# Mutating a minibinder against a ribosomal subunit interface protein

Our target was the ribosomal subunit interface protein from the Parcubacteria group.

Target sequence: MIMQTRVKATNYRMTPKVADYLDERLAALEKFLGEHAALARVEVEVGRDAGRPRHGANIYFAEIRIIYPGGKSAYATNHSASVNGAIDDVKEEMERQLRKRKRTTMSTARKGGAKAKRMLRGT

Starting minibinder: QPDFYLFFLAMLDIAKSEFKNMNEEDRERFAEELVKELKKIAKKAGVSEEEFNEYINFFLRSL

Predicted starting complex, target first:
Amino acid sequence: MIMQTRVKATNYRMTPKVADYLDERLAALEKFLGEHAALARVEVEVGRDAGRPRHGANIYFAEIRIIYPGGKSAYATNHSASVNGAIDDVKEEMERQLRKRKRTTMSTARKGGAKAKRMLRGT
Amino acid sequence: QPDFYLFFLAMLDIAKSEFKNMNEEDRERFAEELVKELKKIAKKAGVSEEEFNEYINFFLRSL
Repeated sequence: MIMQTRVKATNYRMTPKVADYLDERLAALEKFLGEHAALARVEVEVGRDAGRPRHGANIYFAEIRIIYPGGKSAYATNHSASVNGAIDDVKEEMERQLRKRKRTTMSTARKGGAKAKRMLRGT
Repeated sequence: QPDFYLFFLAMLDIAKSEFKNMNEEDRERFAEELVKELKKIAKKAGVSEEEFNEYINFFLRSL
């Protein structure tokens, strides 16, 4: 994994099985980011709510923050009845956010590429 | 805010696709024009000159 990743567990002791589950999901997220993942830093928190739960049976949570150069970030959080469920849900939410934003910028990127190609013809 | 990062990803993918069909001279000129377009969007997104140079260094190494 070329993505710089930091993982924190809160009110929860990470087992090897959960750690492997998280690693597989982060590897999928890295593939989604592609070779540009080297520009990103990823912070993950998984855990269990302290005190009385505010989300019913969904007492486990996961958070993902993707940090770009310059301190810009994308953020997702989710709760579930299991830590693996929270990991799945937050990863899917993050991918959905990134895909939506990428789609909205694609038109501008294609226009820029077409413009650059037209400038070559000036010779 | 994350718009520049995603724009950068899209432009790099476009550049790699187009480079396959270009000679070295066209590649250099195309890359220069792409950097101009990246700089324009980076300014709109509030990306600092230092941050932009980091993106551009990665961009050029990837081509």

Every structure here was computed rather than measured, so take each effect on binding as a prediction.

## D13->G/F30->K

We began with D13->G/F30->K, and predicted binding was weaker. The mutations sat in the binder's first and second helices. Neither design could be placed reliably on the target, so contacts offered no explanation. The starting design remained the template, our best sequence so far.

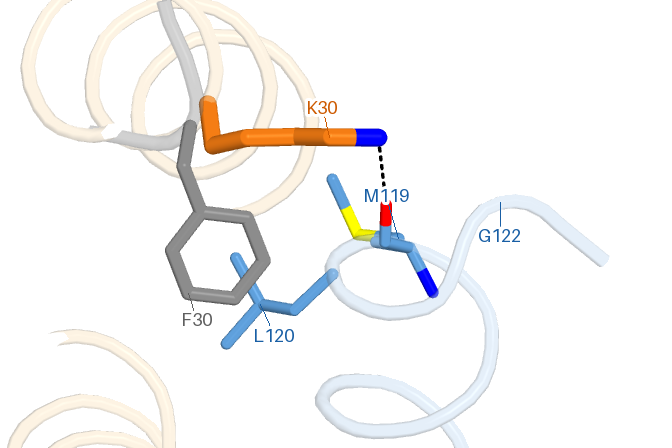
F30->K near target M119, L120 and G122, with the old binder laid onto the new pose, the old side chain gray, the new one orange and target residues blue. Here and below, any dashes link polar atoms that lie close in one sampled model; the text counts only contacts that most of the models share.

## D26->Q

D26->Q left predicted binding about the same. Removing this negative charge from helix 2 produced no dependable pose, and the template stayed.

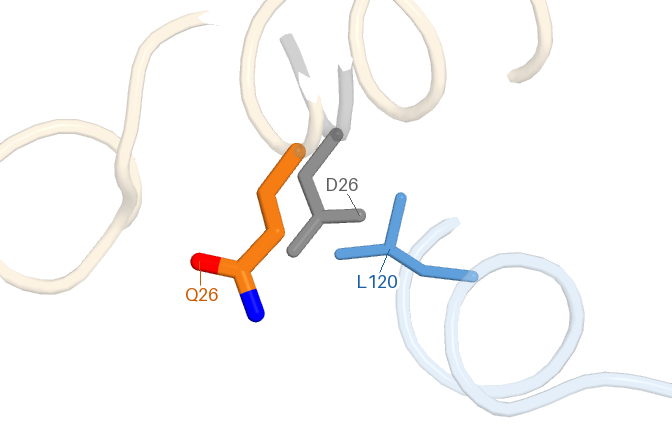
D26->Q beside target L120.

## D3->S/E51->R

With D3->S/E51->R, predicted binding was weaker. The binder lost an acid near its N-terminus and reversed a charge in helix 3, but its placement was too uncertain to tell us why that hurt.

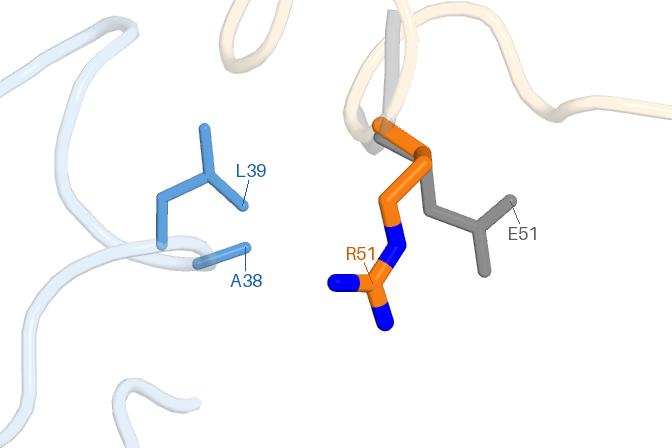
E51->R near target A38 and L39, with the old binder overlaid on the new pose.

## R29->W/L34->F

R29->W/L34->F also weakened predicted binding. Helix 2 gained two large aromatic side chains, yet we still had no trustworthy interface to interpret.

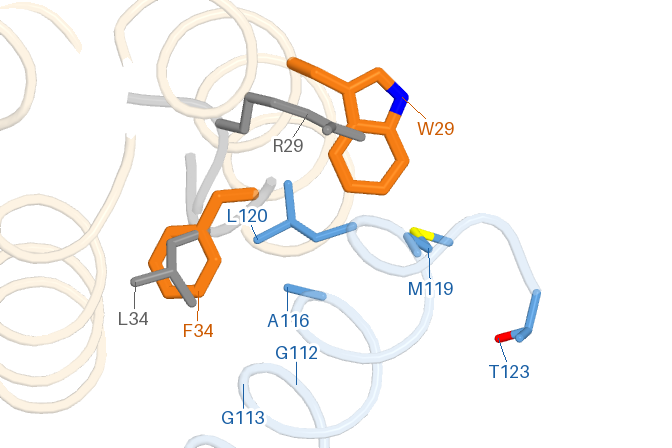
R29->W/L34->F with target G112, G113, A116, M119 and L120.

## Q1->M/E33->Q

Predicted binding was weaker for Q1->M/E33->Q. This variant made the binder's first residue more hydrophobic and neutralized an acid in helix 2. The pose remained unresolved, as did the cause.

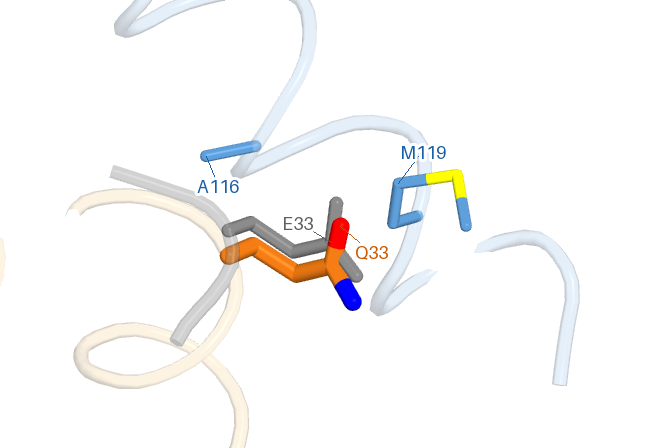
E33->Q near target A116 and M119.

## L9->S

L9->S made predicted binding much stronger, and this variant became the template. The binder now had a well-defined pose, although the new serine in helix 1 only grazed target H36. So why the large effect? Perhaps leucine's bulk had kept the helix from settling against the target, and a small polar side chain made room. Without a reliable earlier pose, that remained an inference.

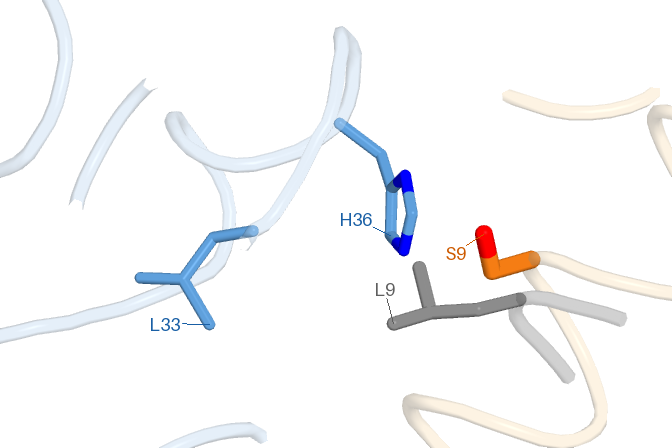
L9->S beside target L33 and H36.

## F7->Y/F30->L

Against this new template, F7->Y/F30->L gave weaker predicted binding. In helix 1, binder F7 had rested against target T105, T108 and A109, and tyrosine lost T105. Leucine at position 30 still met target A116 and K117, while binder M22 slipped off target L120. Either the added hydroxyl or the missing ring could have disturbed the fit along this target helix.

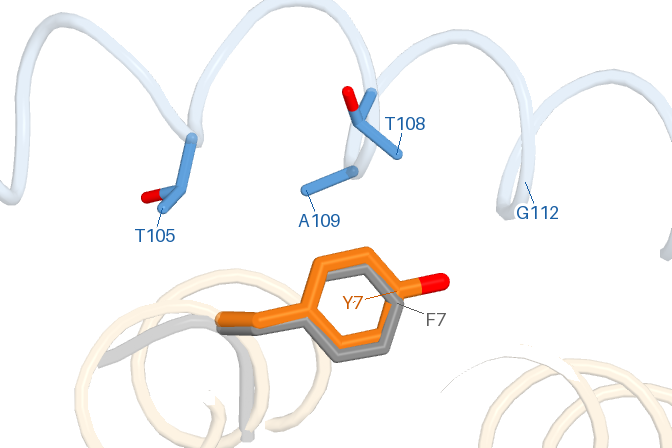
F7->Y with target T105, T108, A109 and G112.

## Y5->F/L6->F

Y5->F/L6->F strengthened predicted binding, and both helix 1 mutations were carried forward. At position 5, phenylalanine gave up tyrosine's side-chain hydrogen bonding to the target backbone. It still nestled among target L33, H36, A40 and Y68, with a backbone hydrogen bond to H36.

At position 6, the larger side chain kept target L98, R101 and K102 and also reached target L33. This patch seemed to suit nonpolar rings, which can lie against leucines and the carbon stems of arginine and lysine, but we could not divide the credit between the mutations.

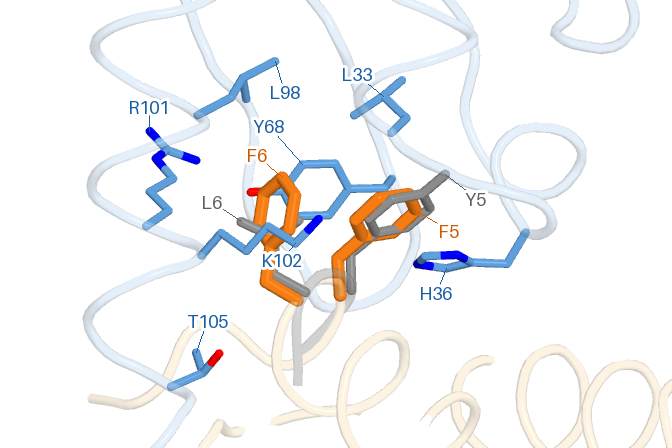
Y5->F/L6->F among target L33, H36, Y68, L98, R101 and K102.

## A10->Y/M22->F

Predicted binding hardly moved with A10->Y/M22->F, so the template stayed. Binder A10 had only brushed target M106 and A109. Tyrosine pressed against both, added T105 and K102, and hydrogen-bonded to the K102 backbone. In the binder's loop, F22 met target L120 more fully than methionine had. However, binder F7, I14 and F58 lost target T105, A109 and L39, respectively, which may have cancelled the gains.

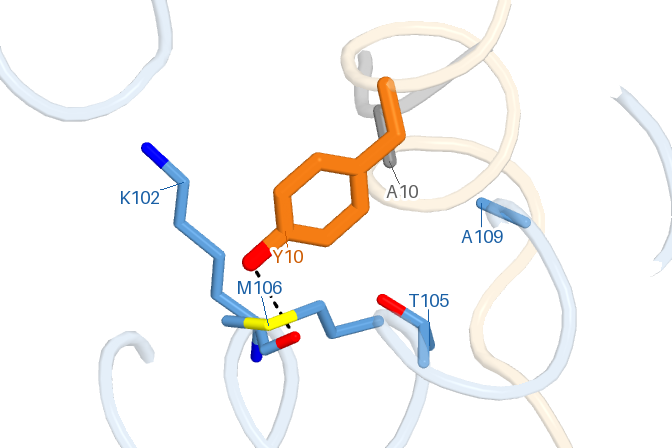
A10->Y with target K102, T105, M106 and A109.

## F8->L/I14->N

F8->L/I14->N made predicted binding much weaker, and the pose became uncertain. In the template's first helix, F8 had leaned on target H36, and I14 on target A109. Shrinking one and making the other polar plausibly loosened that helix at two points, though either mutation might have dominated.

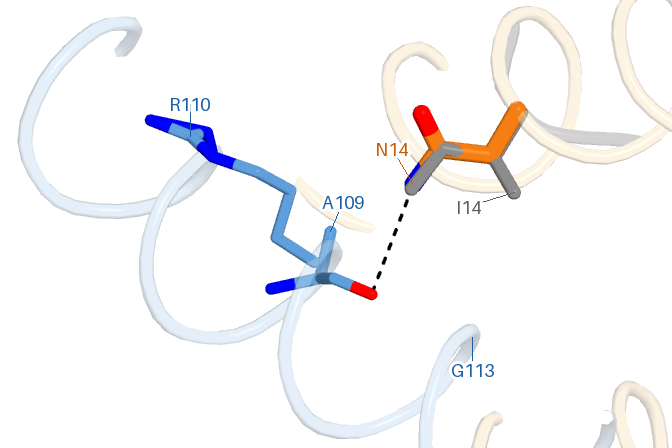
I14->N near target A109, R110 and G113.

## K16->E

For K16->E, predicted binding was much weaker. Binder K16, in helix 1, had formed a salt bridge with target E35, and after the charge reversal no reliable pose remained. Attraction had probably become repulsion, in a spot where binder D13 already held a negative charge close to the same glutamate.

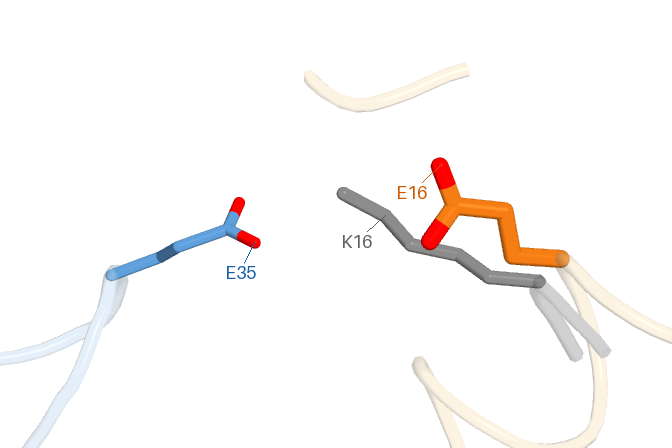
K16->E beside target E35.

## E33->L/L34->M

Stronger predicted binding followed E33->L/L34->M, which became the template. In helix 2, binder E33 had lain against target A116 and M119. Leucine kept both and added L120, which binder F30 now reached too. Methionine at position 34 touched target A116, just as leucine had.

Replacing a charge beside these nonpolar residues may have outweighed the loss of binder R29's hydrogen bond to the target L120 backbone, although neither mutation was tested alone.

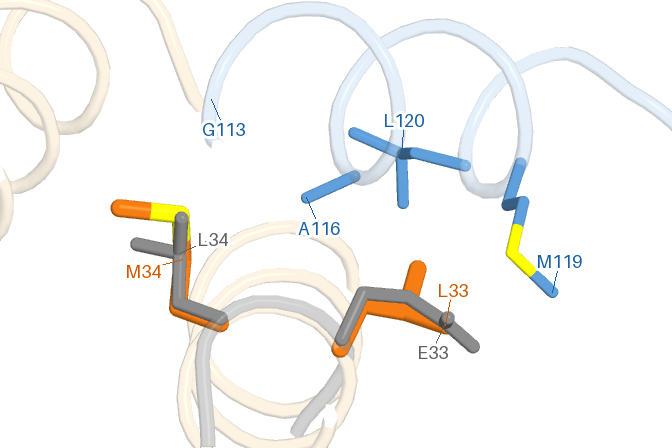
E33->L/L34->M with target G113, A116, M119 and L120.

## D26->Q/F30->L

D26->Q/F30->L led to weaker predicted binding. Binder position 26 only skimmed target L120 before and after. At position 30, leucine held target A116 and L120 but lost K117, and binder M34 came away from A116. I would suspect the missing ring, since D26->Q alone had been neutral, albeit in a design without a settled pose.

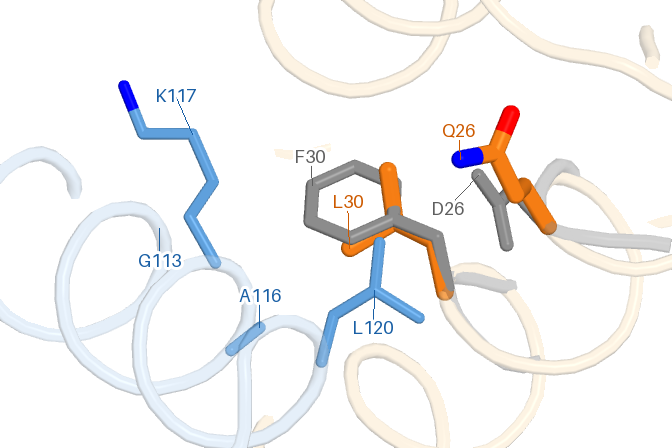
D26->Q/F30->L with target G113, A116, K117 and L120.

## F6->I/M22->G

Predicted binding became much weaker with F6->I/M22->G. Isoleucine retained target R101 and K102 but no longer reached target L33 or L98, and neighboring binder F5 also lost that L33. Glycine gave up methionine's contact with target L120 and may have made the loop more flexible. Hydrophobic packing thus thinned at both ends of the interface, and either loss could have mattered.

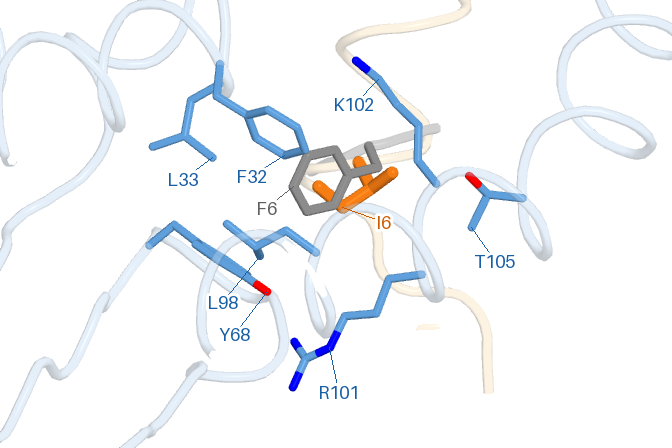
F6->I among target F32, L33, Y68, L98, R101 and K102.

## A10->L

A10->L left predicted binding essentially unchanged and was not kept. Leucine contacted target K102, T105, M106 and A109, whereas alanine had scarcely reached the last two. Notice that, as in the tyrosine variant, extra contact at this helix 1 position brought no clear benefit. The contacts did not explain why.

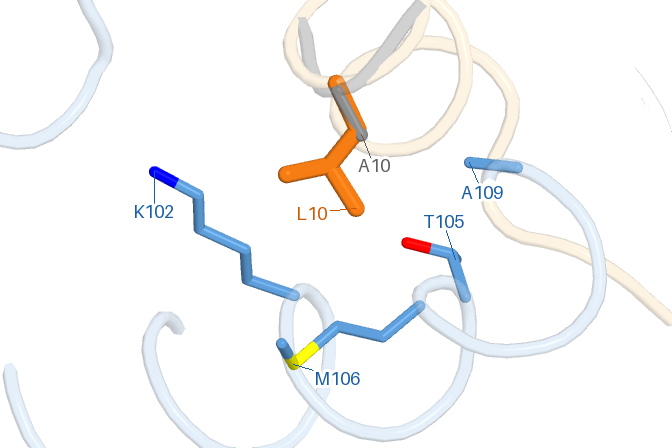
A10->L beside target K102, T105, M106 and A109.

## F7->V/F30->E

F7->V/F30->E produced much weaker predicted binding. The smaller valine kept target T105 and T108 but lost A109, while glutamate kept only L120, losing A116 and K117. Binder M11 and I14 also left target A109. Together, the mutations appeared to loosen the hold along this target helix, despite new contacts from binder helix 3 to target P69 and G71.

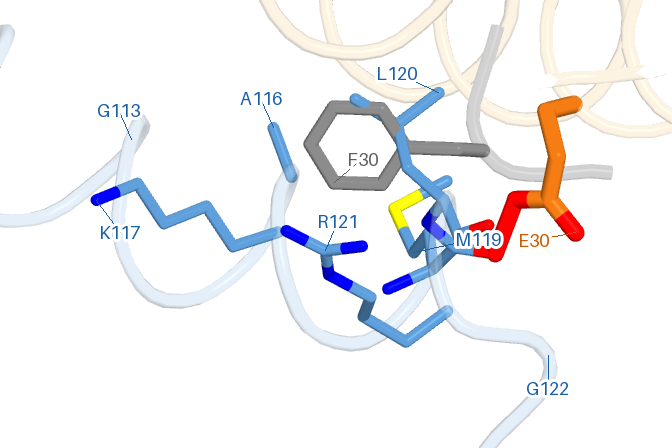
F30->E with target G113, A116, K117, M119 and L120.

## F30->E

On its own, F30->E weakened predicted binding. Phenylalanine had covered target A116, K117 and L120, whereas glutamate made no lasting contact. A charged group apparently suited this largely nonpolar patch poorly, even with a lysine nearby. The drop was smaller than in the previous variant, suggesting that F7->V had added its own cost there.

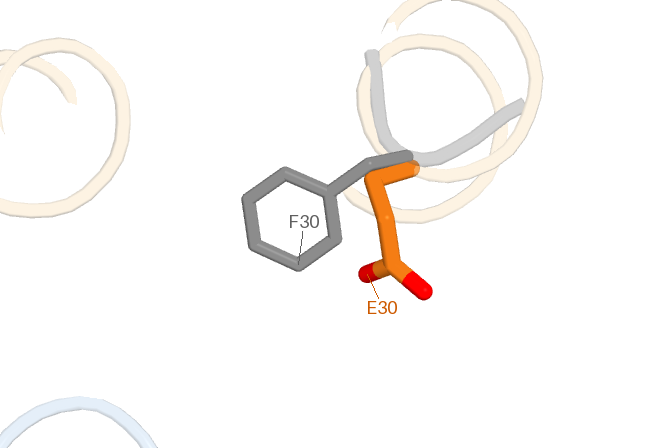
F30->E, with the old binder overlaid on the new pose and no target residue near enough to draw.

## Y55->I

With Y55->I, predicted binding was weaker. From helix 3, tyrosine had touched target L39 and P69 and hydrogen-bonded to the P69 backbone. Isoleucine kept only the packing against P69, and binder F5 lost target L33 and A40. Tyrosine's reach, its hydroxyl or both probably mattered.

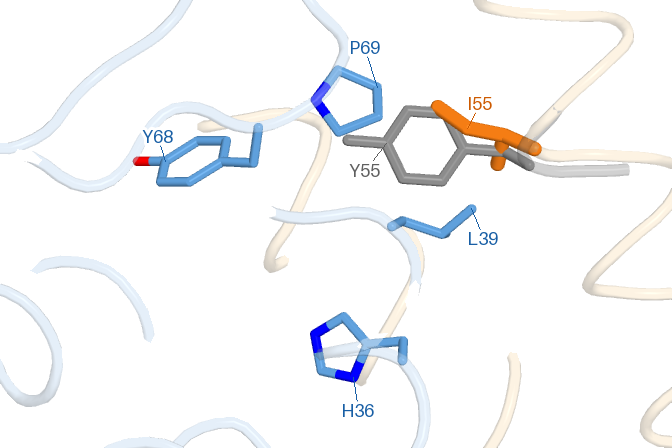
Y55->I near target H36, L39, Y68 and P69.

## L9->S/Y5->F/L6->F/E33->L/L34->M

The best design overall carried these five mutations. Its predicted binding was much stronger than the starting design's, and its interface was modeled with confidence.

Final sequence: QPDFFFFFSAMLDIAKSEFKNMNEEDRERFAELMVKELKKIAKKAGVSEEEFNEYINFFLRSL

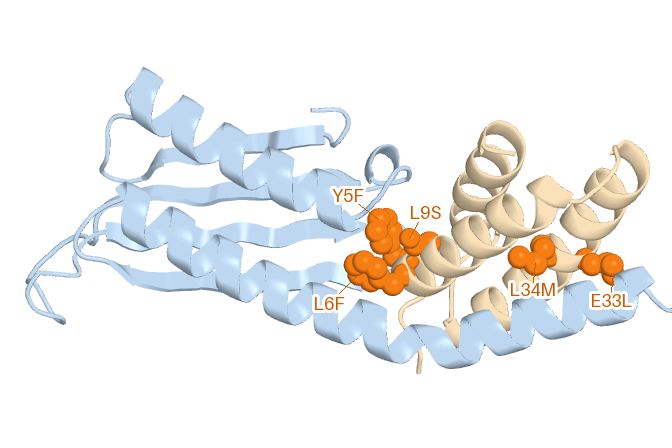
The final complex, with the target pale blue, the binder pale orange and side chains that differ from the start as orange spheres.

So what did this target want? In binder helix 1, the predictions favored phenylalanines at positions 5 and 6, tested as a pair, against the patch around target L33, Y68 and L98. They also favored a small serine at 9 and a positive lysine at 16, facing target E35. Binder F7, F8 and I14 supplied nonpolar packing, though the evidence for keeping them came from paired mutations.

In helix 2, the predictions favored an aromatic F30 with hydrophobic L33 and M34, together covering target A116, M119 and L120. In helix 3, they favored Y55, which could both pack against target P69 and hydrogen-bond to its backbone.

The changes to avoid were acids at binder positions 16 and 30, a return to leucine at 9, and smaller aliphatic side chains in place of the interface rings. Extra bulk at position 10 added contacts without strengthening predicted binding.